The target was an ankyrin repeat domain-containing protein from Flavobacterium. Its binding site was a helical surface of mixed hydrophobic and polar side chains, approached by an 80-residue minibinder.

Target sequence: MGGDWKDMFQGVKNNDLDLVKYYIKIGVDLNYQHPEYFTSVLVESIRMNNLEMMILLLQNGALPDVKEVYSNKVPITIALENKNYQAVAILNQYMEI

Starting binder: SLTKIIKIFGKGIAKIMKIAEEGDGEDLEKEVEKIFDSTEAEVKEVAKEDDDDDEEEVKKRIKSFKSAAKYLVEEAKKKS

Here is the predicted structure of the unmutated complex.
Amino acid sequence: MGGDWKDMFQGVKNNDLDLVKYYIKIGVDLNYQHPEYFTSVLVESIRMNNLEMMILLLQNGALPDVKEVYSNKVPITIALENKNYQAVAILNQYMEI
Amino acid sequence: SLTKIIKIFGKGIAKIMKIAEEGDGEDLEKEVEKIFDSTEAEVKEVAKEDDDDDEEEVKKRIKSFKSAAKYLVEEAKKKS
Repeated sequence: MGGDWKDMFQGVKNNDLDLVKYYIKIGVDLNYQHPEYFTSVLVESIRMNNLEMMILLLQNGALPDVKEVYSNKVPITIALENKNYQAVAILNQYMEI
Repeated sequence: SLTKIIKIFGKGIAKIMKIAEEGDGEDLEKEVEKIFDSTEAEVKEVAKEDDDDDEEEVKKRIKSFKSAAKYLVEEAKKKS
């Protein structure tokens, strides 16, 4: 059921780290892009400039180089367009490990 | 820890891009080098505190940071 992913996504939007950690623990796919949203929780955290959420997601298996369906852009391109340079640094460190 | 090091790199890139977007370009390379030096020093201090003895991994991450920062500066120069 896509409801858990939607609840996790709302947790990202609300900056609710504990709720997001809970959904990670129960196995919700961090890389899934729901067909009604066309984006990932990682990309949402980038647009929110929420660096702690980004690190949480990346540490738990979010892939830093998967194109967002909505924009057809990889996360680092989205970060650059938003002038979110701290997000650029974070993505760079996970992409080159 | 890696989390602390990544945050330090993020602050460094933010400073560099502010200078690249707002500066006159004449002293840009000097200011970027100063930020490289201070960022590298701070990363090395954090790496020593965490008992993370993988000096080669820390060097690799510093090199990756400098490469990414140089790329971003060059892109900013194309727009000026």

Initially, binder helix 1 lay across target Ile55, Tyr85, Ala89, Ile90 and Gln93, while helix 3 hydrogen-bonded to target Asn92, Gln93 and Glu96. All structures and binding effects here are computed predictions, not experimental findings. Each design mutated the reference, meaning the best binder up to that point.

## Design 1: p.Lys18Asn/p.Lys60Arg

Binder Lys18, in helix 1, had no stable target contact, and Lys60, in helix 3, only grazed target Glu96. One would have expected this variant to bind more tightly than the start, and it became the reference. Neither new residue engaged the target consistently, so contacts did not explain the gain.

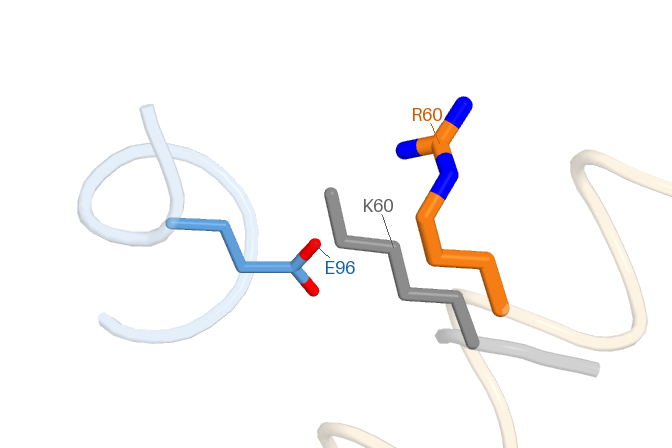
p.Lys60Arg beside target Glu96, with the old side chain gray, the new one orange and target residues blue. The close-ups each come from a single predicted structure, whose polar contacts are dashed; the text goes by what most predictions agree on, which may be fewer bonds.

## Design 2: p.Gly10Ala/p.Ser64Ile

Gly10, in helix 1, brushed target Tyr85, Gln86 and Ala89; Ser64, in helix 3, hydrogen-bonded to target Asn92 and Glu96. Following these mutations, the predicted complex was less stable, and the reference stood. The binder could not be placed reliably. Losing serine's hydroxyl may have cost something in this setting.

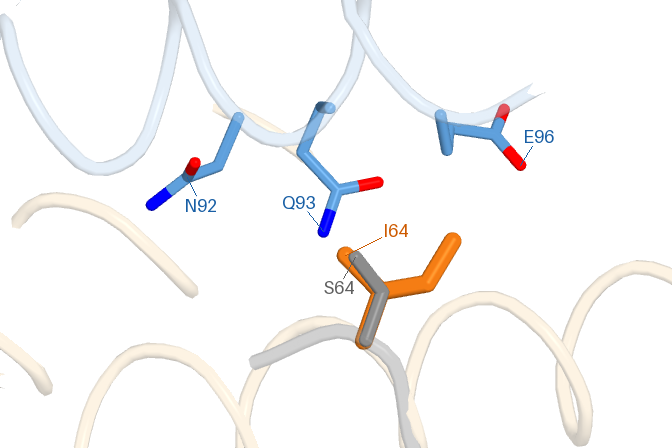
p.Ser64Ile with target Asn92, Gln93 and Glu96.

## Design 3: p.Phe65His

Phe65, in helix 3, lightly touched target Asn92 and Gln93. With histidine introduced, the modelled complex was much weaker, and the change was dropped. No reliable binding mode emerged; perhaps the nonpolar ring supported the binder's own packing.

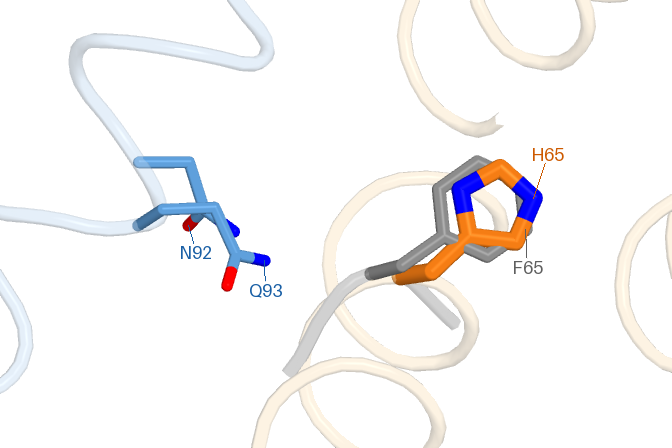
p.Phe65His overlaid on the reference pose, with target Asn92 and Gln93.

## Design 4: p.Leu2His

Leu2, at the start of helix 1, skimmed target Gln59 and Tyr94. One would have expected the histidine variant to bind more weakly, so leucine stayed. Its placement was uncertain, though the result hinted that this edge preferred a nonpolar residue.

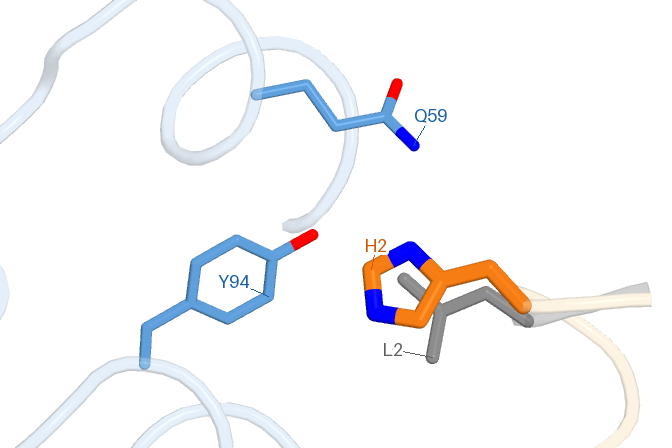
p.Leu2His with target Gln59 and Tyr94.

## Design 5: p.Ile62Val/p.Ser64Ile

In helix 3, Ile62 had no lasting target contact, while Ser64 hydrogen-bonded to target Asn92 and Glu96. Following both mutations, the complex was predicted to be less stable, and neither was kept. The pose was unresolved, and either lost hydrogen bonds or looser internal packing could have been responsible.

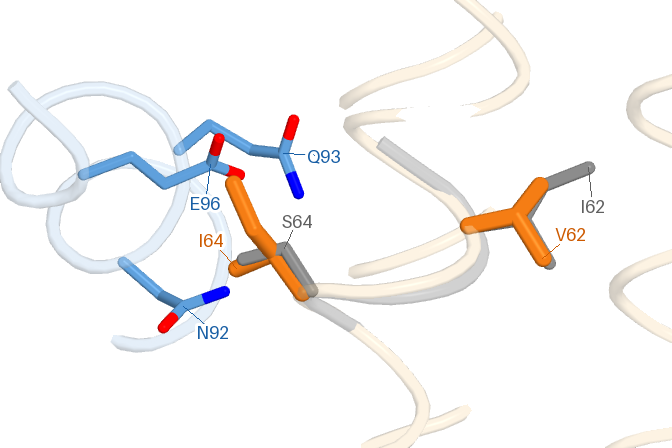
p.Ile62Val/p.Ser64Ile overlaid on the reference pose, with target Asn92, Gln93 and Glu96.

## Design 6: p.Phe9Val/p.Met17Leu

Along helix 1, Phe9 rested against target Gln93 and Met17 against target Tyr85. When these substitutions were introduced, the computed complex was far weaker, and both were discarded. No dependable pose remained. Valine's poor helix propensity or the loss of methionine's flexible reach might have contributed.

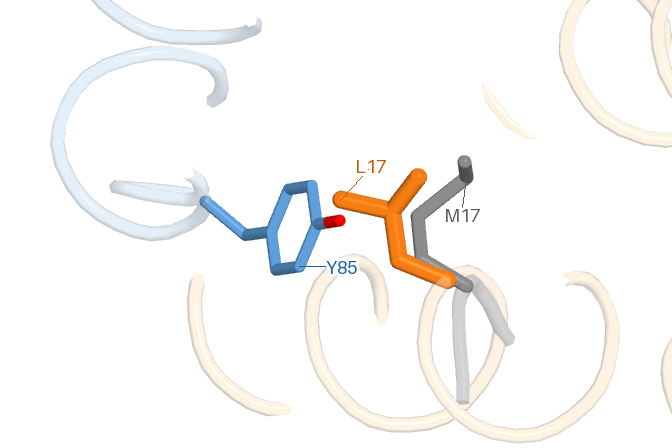
p.Met17Leu overlaid on the reference pose, with target Tyr85.

## Design 7: p.Gly10Ala/p.Ser64Ile/p.Phe65Tyr

Gly10 lay near target Tyr85, Gln86 and Ala89, Ser64 bonded to target Asn92 and Glu96, and Phe65 grazed target Asn92 and Gln93. One would have expected much weaker binding, and the reference held. The pose was again uncertain. The drop exceeded that of design 2, suggesting that position 65 disliked added polarity.

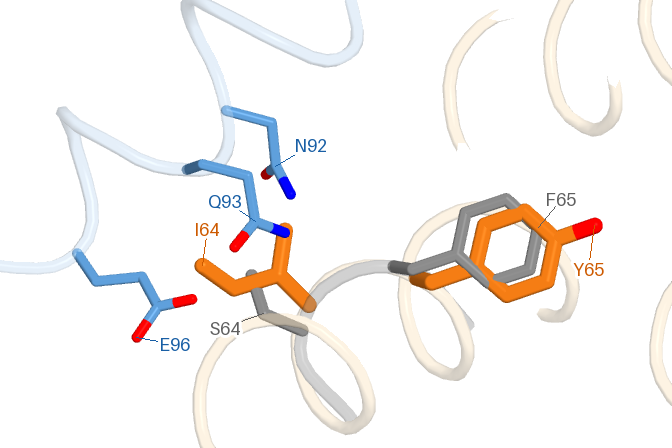
p.Ser64Ile/p.Phe65Tyr overlaid on the reference pose, with target Asn92, Gln93 and Glu96.

## Design 8: p.Phe9Trp/p.Arg60His

Phe9 leaned on target Gln93; Arg60 made no persistent contact. Following these mutations, the modelled complex was far less stable, and they were set aside. No convincing arrangement emerged. Tryptophan may have been too bulky, although its effect was inseparable from histidine's.

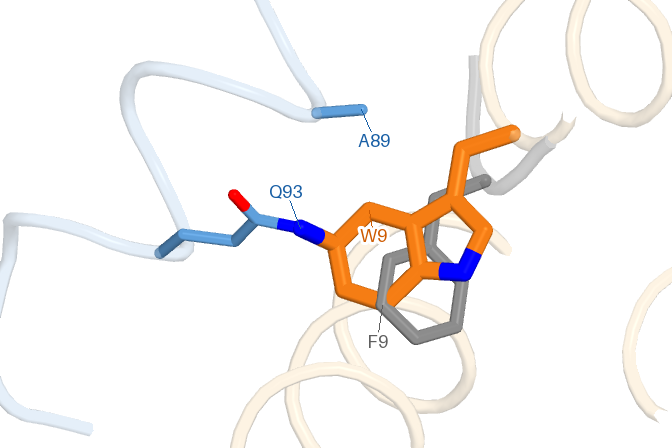
p.Phe9Trp with target Ala89 and Gln93.

## Design 9: p.Ile13Tyr/p.Ala68Asn

Ile13, in helix 1, sat against target Tyr85 and Ala89, and Ala68, in helix 3, against target Asn92. With both mutations introduced, the predicted complex was tighter, making this the reference.

Tyr13 kept the old contacts, reached target Val88 and hydrogen-bonded to Asn92, which Asn68 still touched. Binder Thr3 left target Ile55, and the backbone hydrogen bonds of binder Arg61 and Ser64 disappeared. A broad ring with a polar tip plausibly suited this mixed surface, though neither mutation was tried alone.

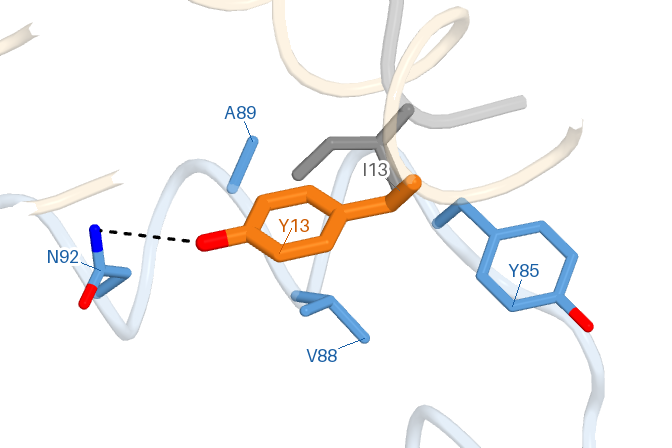
p.Ile13Tyr with target Tyr85, Val88, Ala89 and Asn92.

## Design 10: p.Gly10Ala

Gly10 still only brushed target Tyr85, Gln86 and Ala89. One would have expected the alanine variant to bind more weakly, and glycine stayed. Ala10 pressed against Tyr85 and Gln86, and contacts grew elsewhere, including binder Met17 with target Leu80. These gains did not explain the loss; the methyl may have fitted this pose awkwardly.

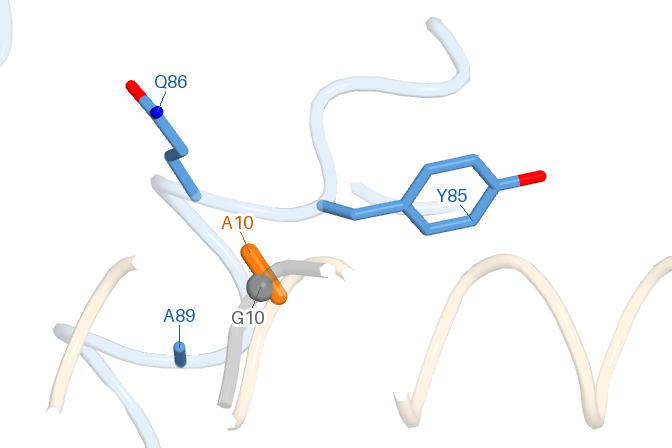
p.Gly10Ala with target Tyr85, Gln86 and Ala89.

## Design 11: p.Lys7Leu

Lys7, in helix 1, had marginal contact with target Gln86. Following this mutation, the computed complex was much less stable, and the reference remained.

The binder shifted, bringing Leu7 onto target Leu51 and Ile55, and binder Ile6 onto Ile55, Gln93 and Tyr94. Helix 3 lost packing from Arg61 to target Gln93 and from Leu72 to target Leu80, along with Ser64's hydrogen bond to target Asn92. One helix apparently gained at the other's expense.

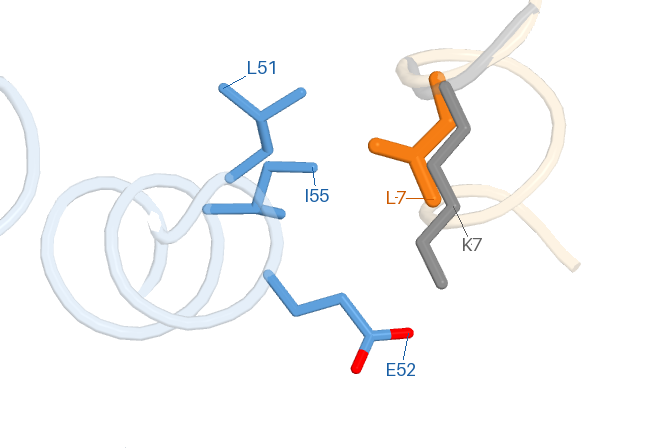
p.Lys7Leu with target Leu51, Glu52 and Ile55, the old binder overlaid on the new pose.

## Design 12: p.Leu2Arg/p.Asp51Pro

Leu2 grazed target Gln93 and Tyr94, while binder Asp51, in a loop, had no regular contact. When these mutations were introduced, the predicted complex was far weaker, and neither was retained. Docking was uncertain; a charge at position 2 or a stiffened loop could have been unfavorable.

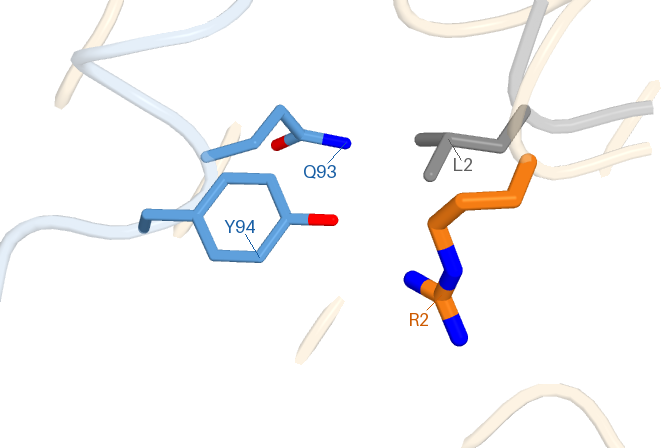
p.Leu2Arg with target Gln93 and Tyr94.

## Design 13: p.Lys7Leu/p.Gly10Ala/p.Ser64Ile

Lys7 and Gly10 lightly touched target Gln86, Gly10 also skimmed Tyr85 and Ala89, and Ser64 hydrogen-bonded to target Asn92. One would have expected this variant to bind more tightly, and it became the reference.

In a shifted pose, Leu7 met target Leu51 and Ile55, Ala10 met Gln86 and Ile90, and Ile64 met Gln93. Binder Thr3 and Ile6 gained target Ile55, with Ile6 also reaching Tyr94, while binder Leu72 left target Leu80. Leu7 and Ala10 had each been unfavorable alone, so the mutations probably cooperated, with nonpolar packing on both helices supporting the new position.

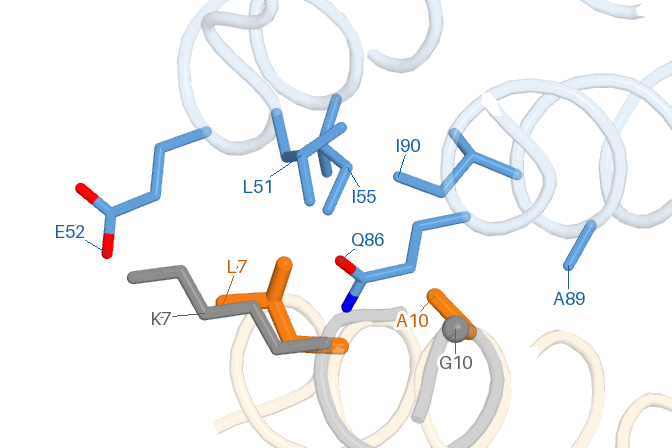
p.Lys7Leu/p.Gly10Ala with target Leu51, Ile55, Gln86 and Ile90, the old binder overlaid on the new pose.

## Design 14: p.Leu7Gln/p.Phe9Val/p.Ala10Ser

Leu7 covered target Leu51 and Ile55, Phe9 brushed Ala89 and Gln93, and Ala10 contacted Gln86 and Ile90. Following these mutations, the modelled complex was far less stable, and all were dropped.

The binder moved again. Gln7 found no consistent partner, Val9 touched target Ala89, and Ser10 hydrogen-bonded to the target backbone at Tyr85 and Gln86. Binder Thr3 and Ile6 lost target Ile55. New hydrogen bonds apparently could not replace the hydrophobic cluster.

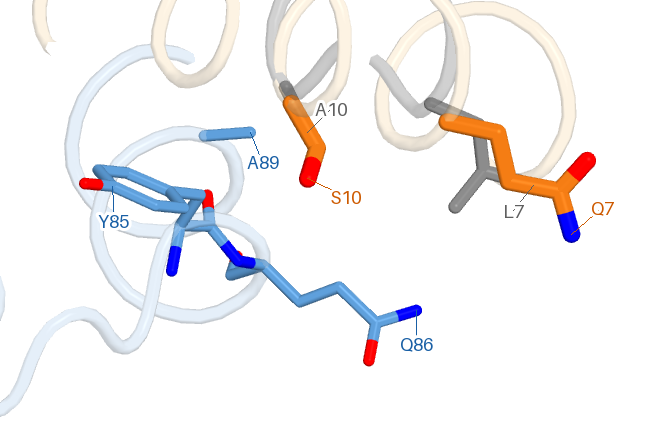
p.Leu7Gln/p.Ala10Ser with target Tyr85, Gln86 and Ala89, the old binder overlaid on the new pose.

## Design 15: p.Phe9Leu

Phe9 made only glancing contact with target Ala89 and Gln93. With leucine introduced, the predicted complex was tighter, and this became the reference. Leu9 merely grazed Gln93, and binder Ile6 lost target Ile90, so contacts offered no explanation. Leucine may have suited the helix better than branched valine or a bulky ring.

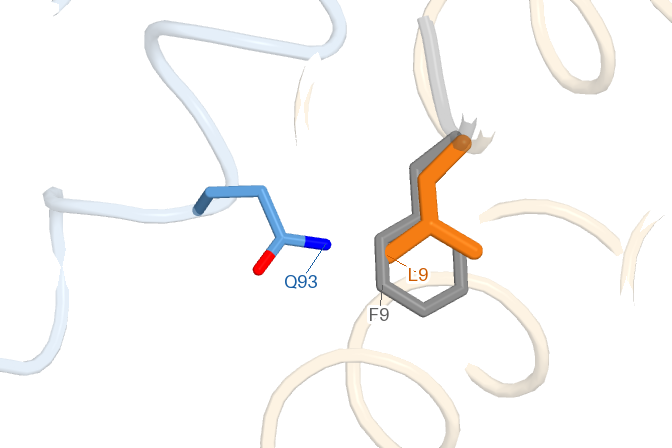
p.Phe9Leu with target Gln93.

## Design 16: p.Glu55Lys

Binder Glu55, in helix 3, had no sustained target contact. One would have expected this variant to bind about as tightly, and the reference stood. Binder Thr3 gained target Glu52, but Lys55 stayed clear of the target, probably why reversing its charge mattered little.

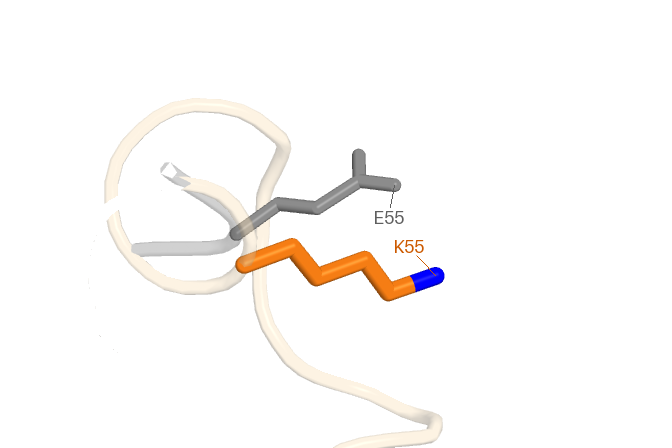
p.Glu55Lys, with no target residue close enough to draw.

## Design 17: p.Leu72Gln

Leu72, in helix 3, no longer contacted target Leu80. Following this mutation, the computed complex was more stable, and glutamine was carried forward. Gln72 made no stable contact either, leaving the gain unexplained, though a polar residue may have suited a position the target no longer covered.

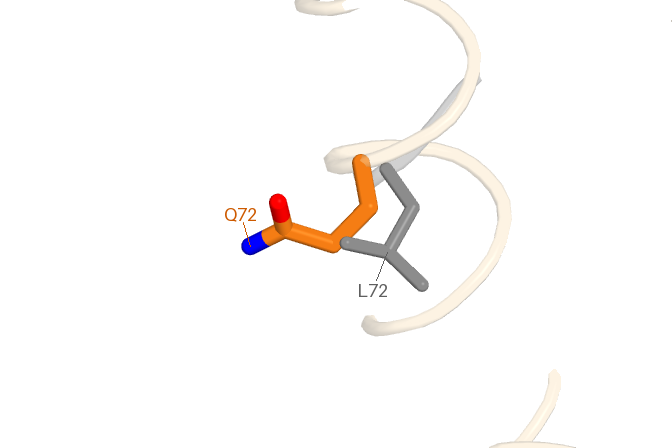
p.Leu72Gln, with no target residue close enough to draw.

## Design 18: p.Lys11Gln/p.Tyr13Arg

In helix 1, Lys11 skimmed target Gln86, and Tyr13 covered Tyr85, Val88 and Ala89. When both mutations were introduced, the modelled complex was weaker, and the reference stayed. Gln11 still grazed Gln86. Arg13 touched Ala89 and hydrogen-bonded to target Asn92 but lost Tyr85 and Val88. Despite new contacts from binder Ala14, Met17 and Asn18, losing the ring was the likelier cost.

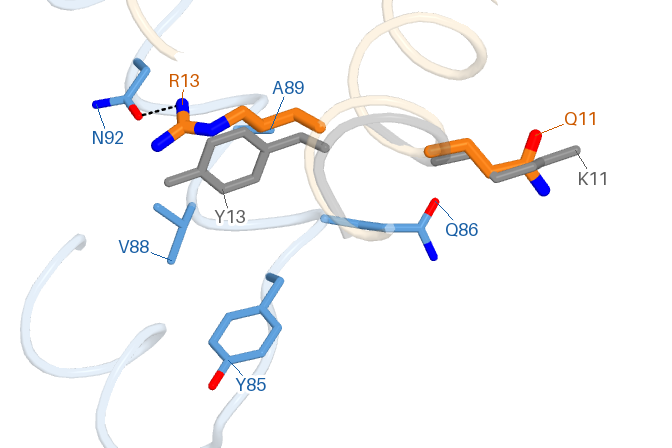
p.Lys11Gln/p.Tyr13Arg with target Tyr85, Gln86, Val88, Ala89 and Asn92.

## The resulting binder

Design 17 was best overall, with a confidently modelled interface and far better predicted binding than the start.

Final binder: SLTKIILILAKGYAKIMNIAEEGDGEDLEKEVEKIFDSTEAEVKEVAKEDDDDDEEEVKRRIKIFKSNAKYQVEEAKKKS

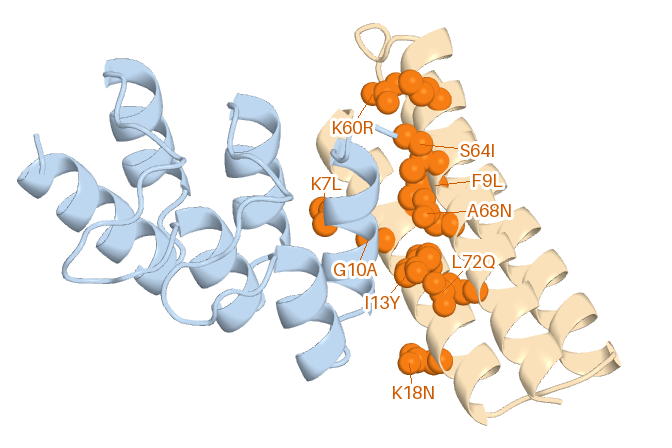
The final complex, target pale blue and binder pale orange, with side chains differing from the start as orange spheres.

The predictions favored a largely nonpolar face on binder helix 1. Thr3, Ile6 and Leu7 gathered around target Ile55, extending to Leu51 and Tyr94, while small Ala10 fitted against target Gln86 and Ile90. Aromatic Tyr13 spanned target Tyr85, Val88 and Ala89, and binder Ala14, Met17 and Glu21 surrounded Tyr85, the glutamate adding a hydrogen bond. On helix 3, Arg61 hydrogen-bonded to target Gln93, Ile64 lay against Asn92 and Gln93, and Asn68 against Asn92.

The models favored introducing Leu7, Ala10 and Ile64 together, with leucine at binder position 9 and glutamine at 72. They disfavored histidine at 2 or 65 and, in combined mutations, valine or tryptophan at 9, arginine at 13, and polar replacements at 7 and 10.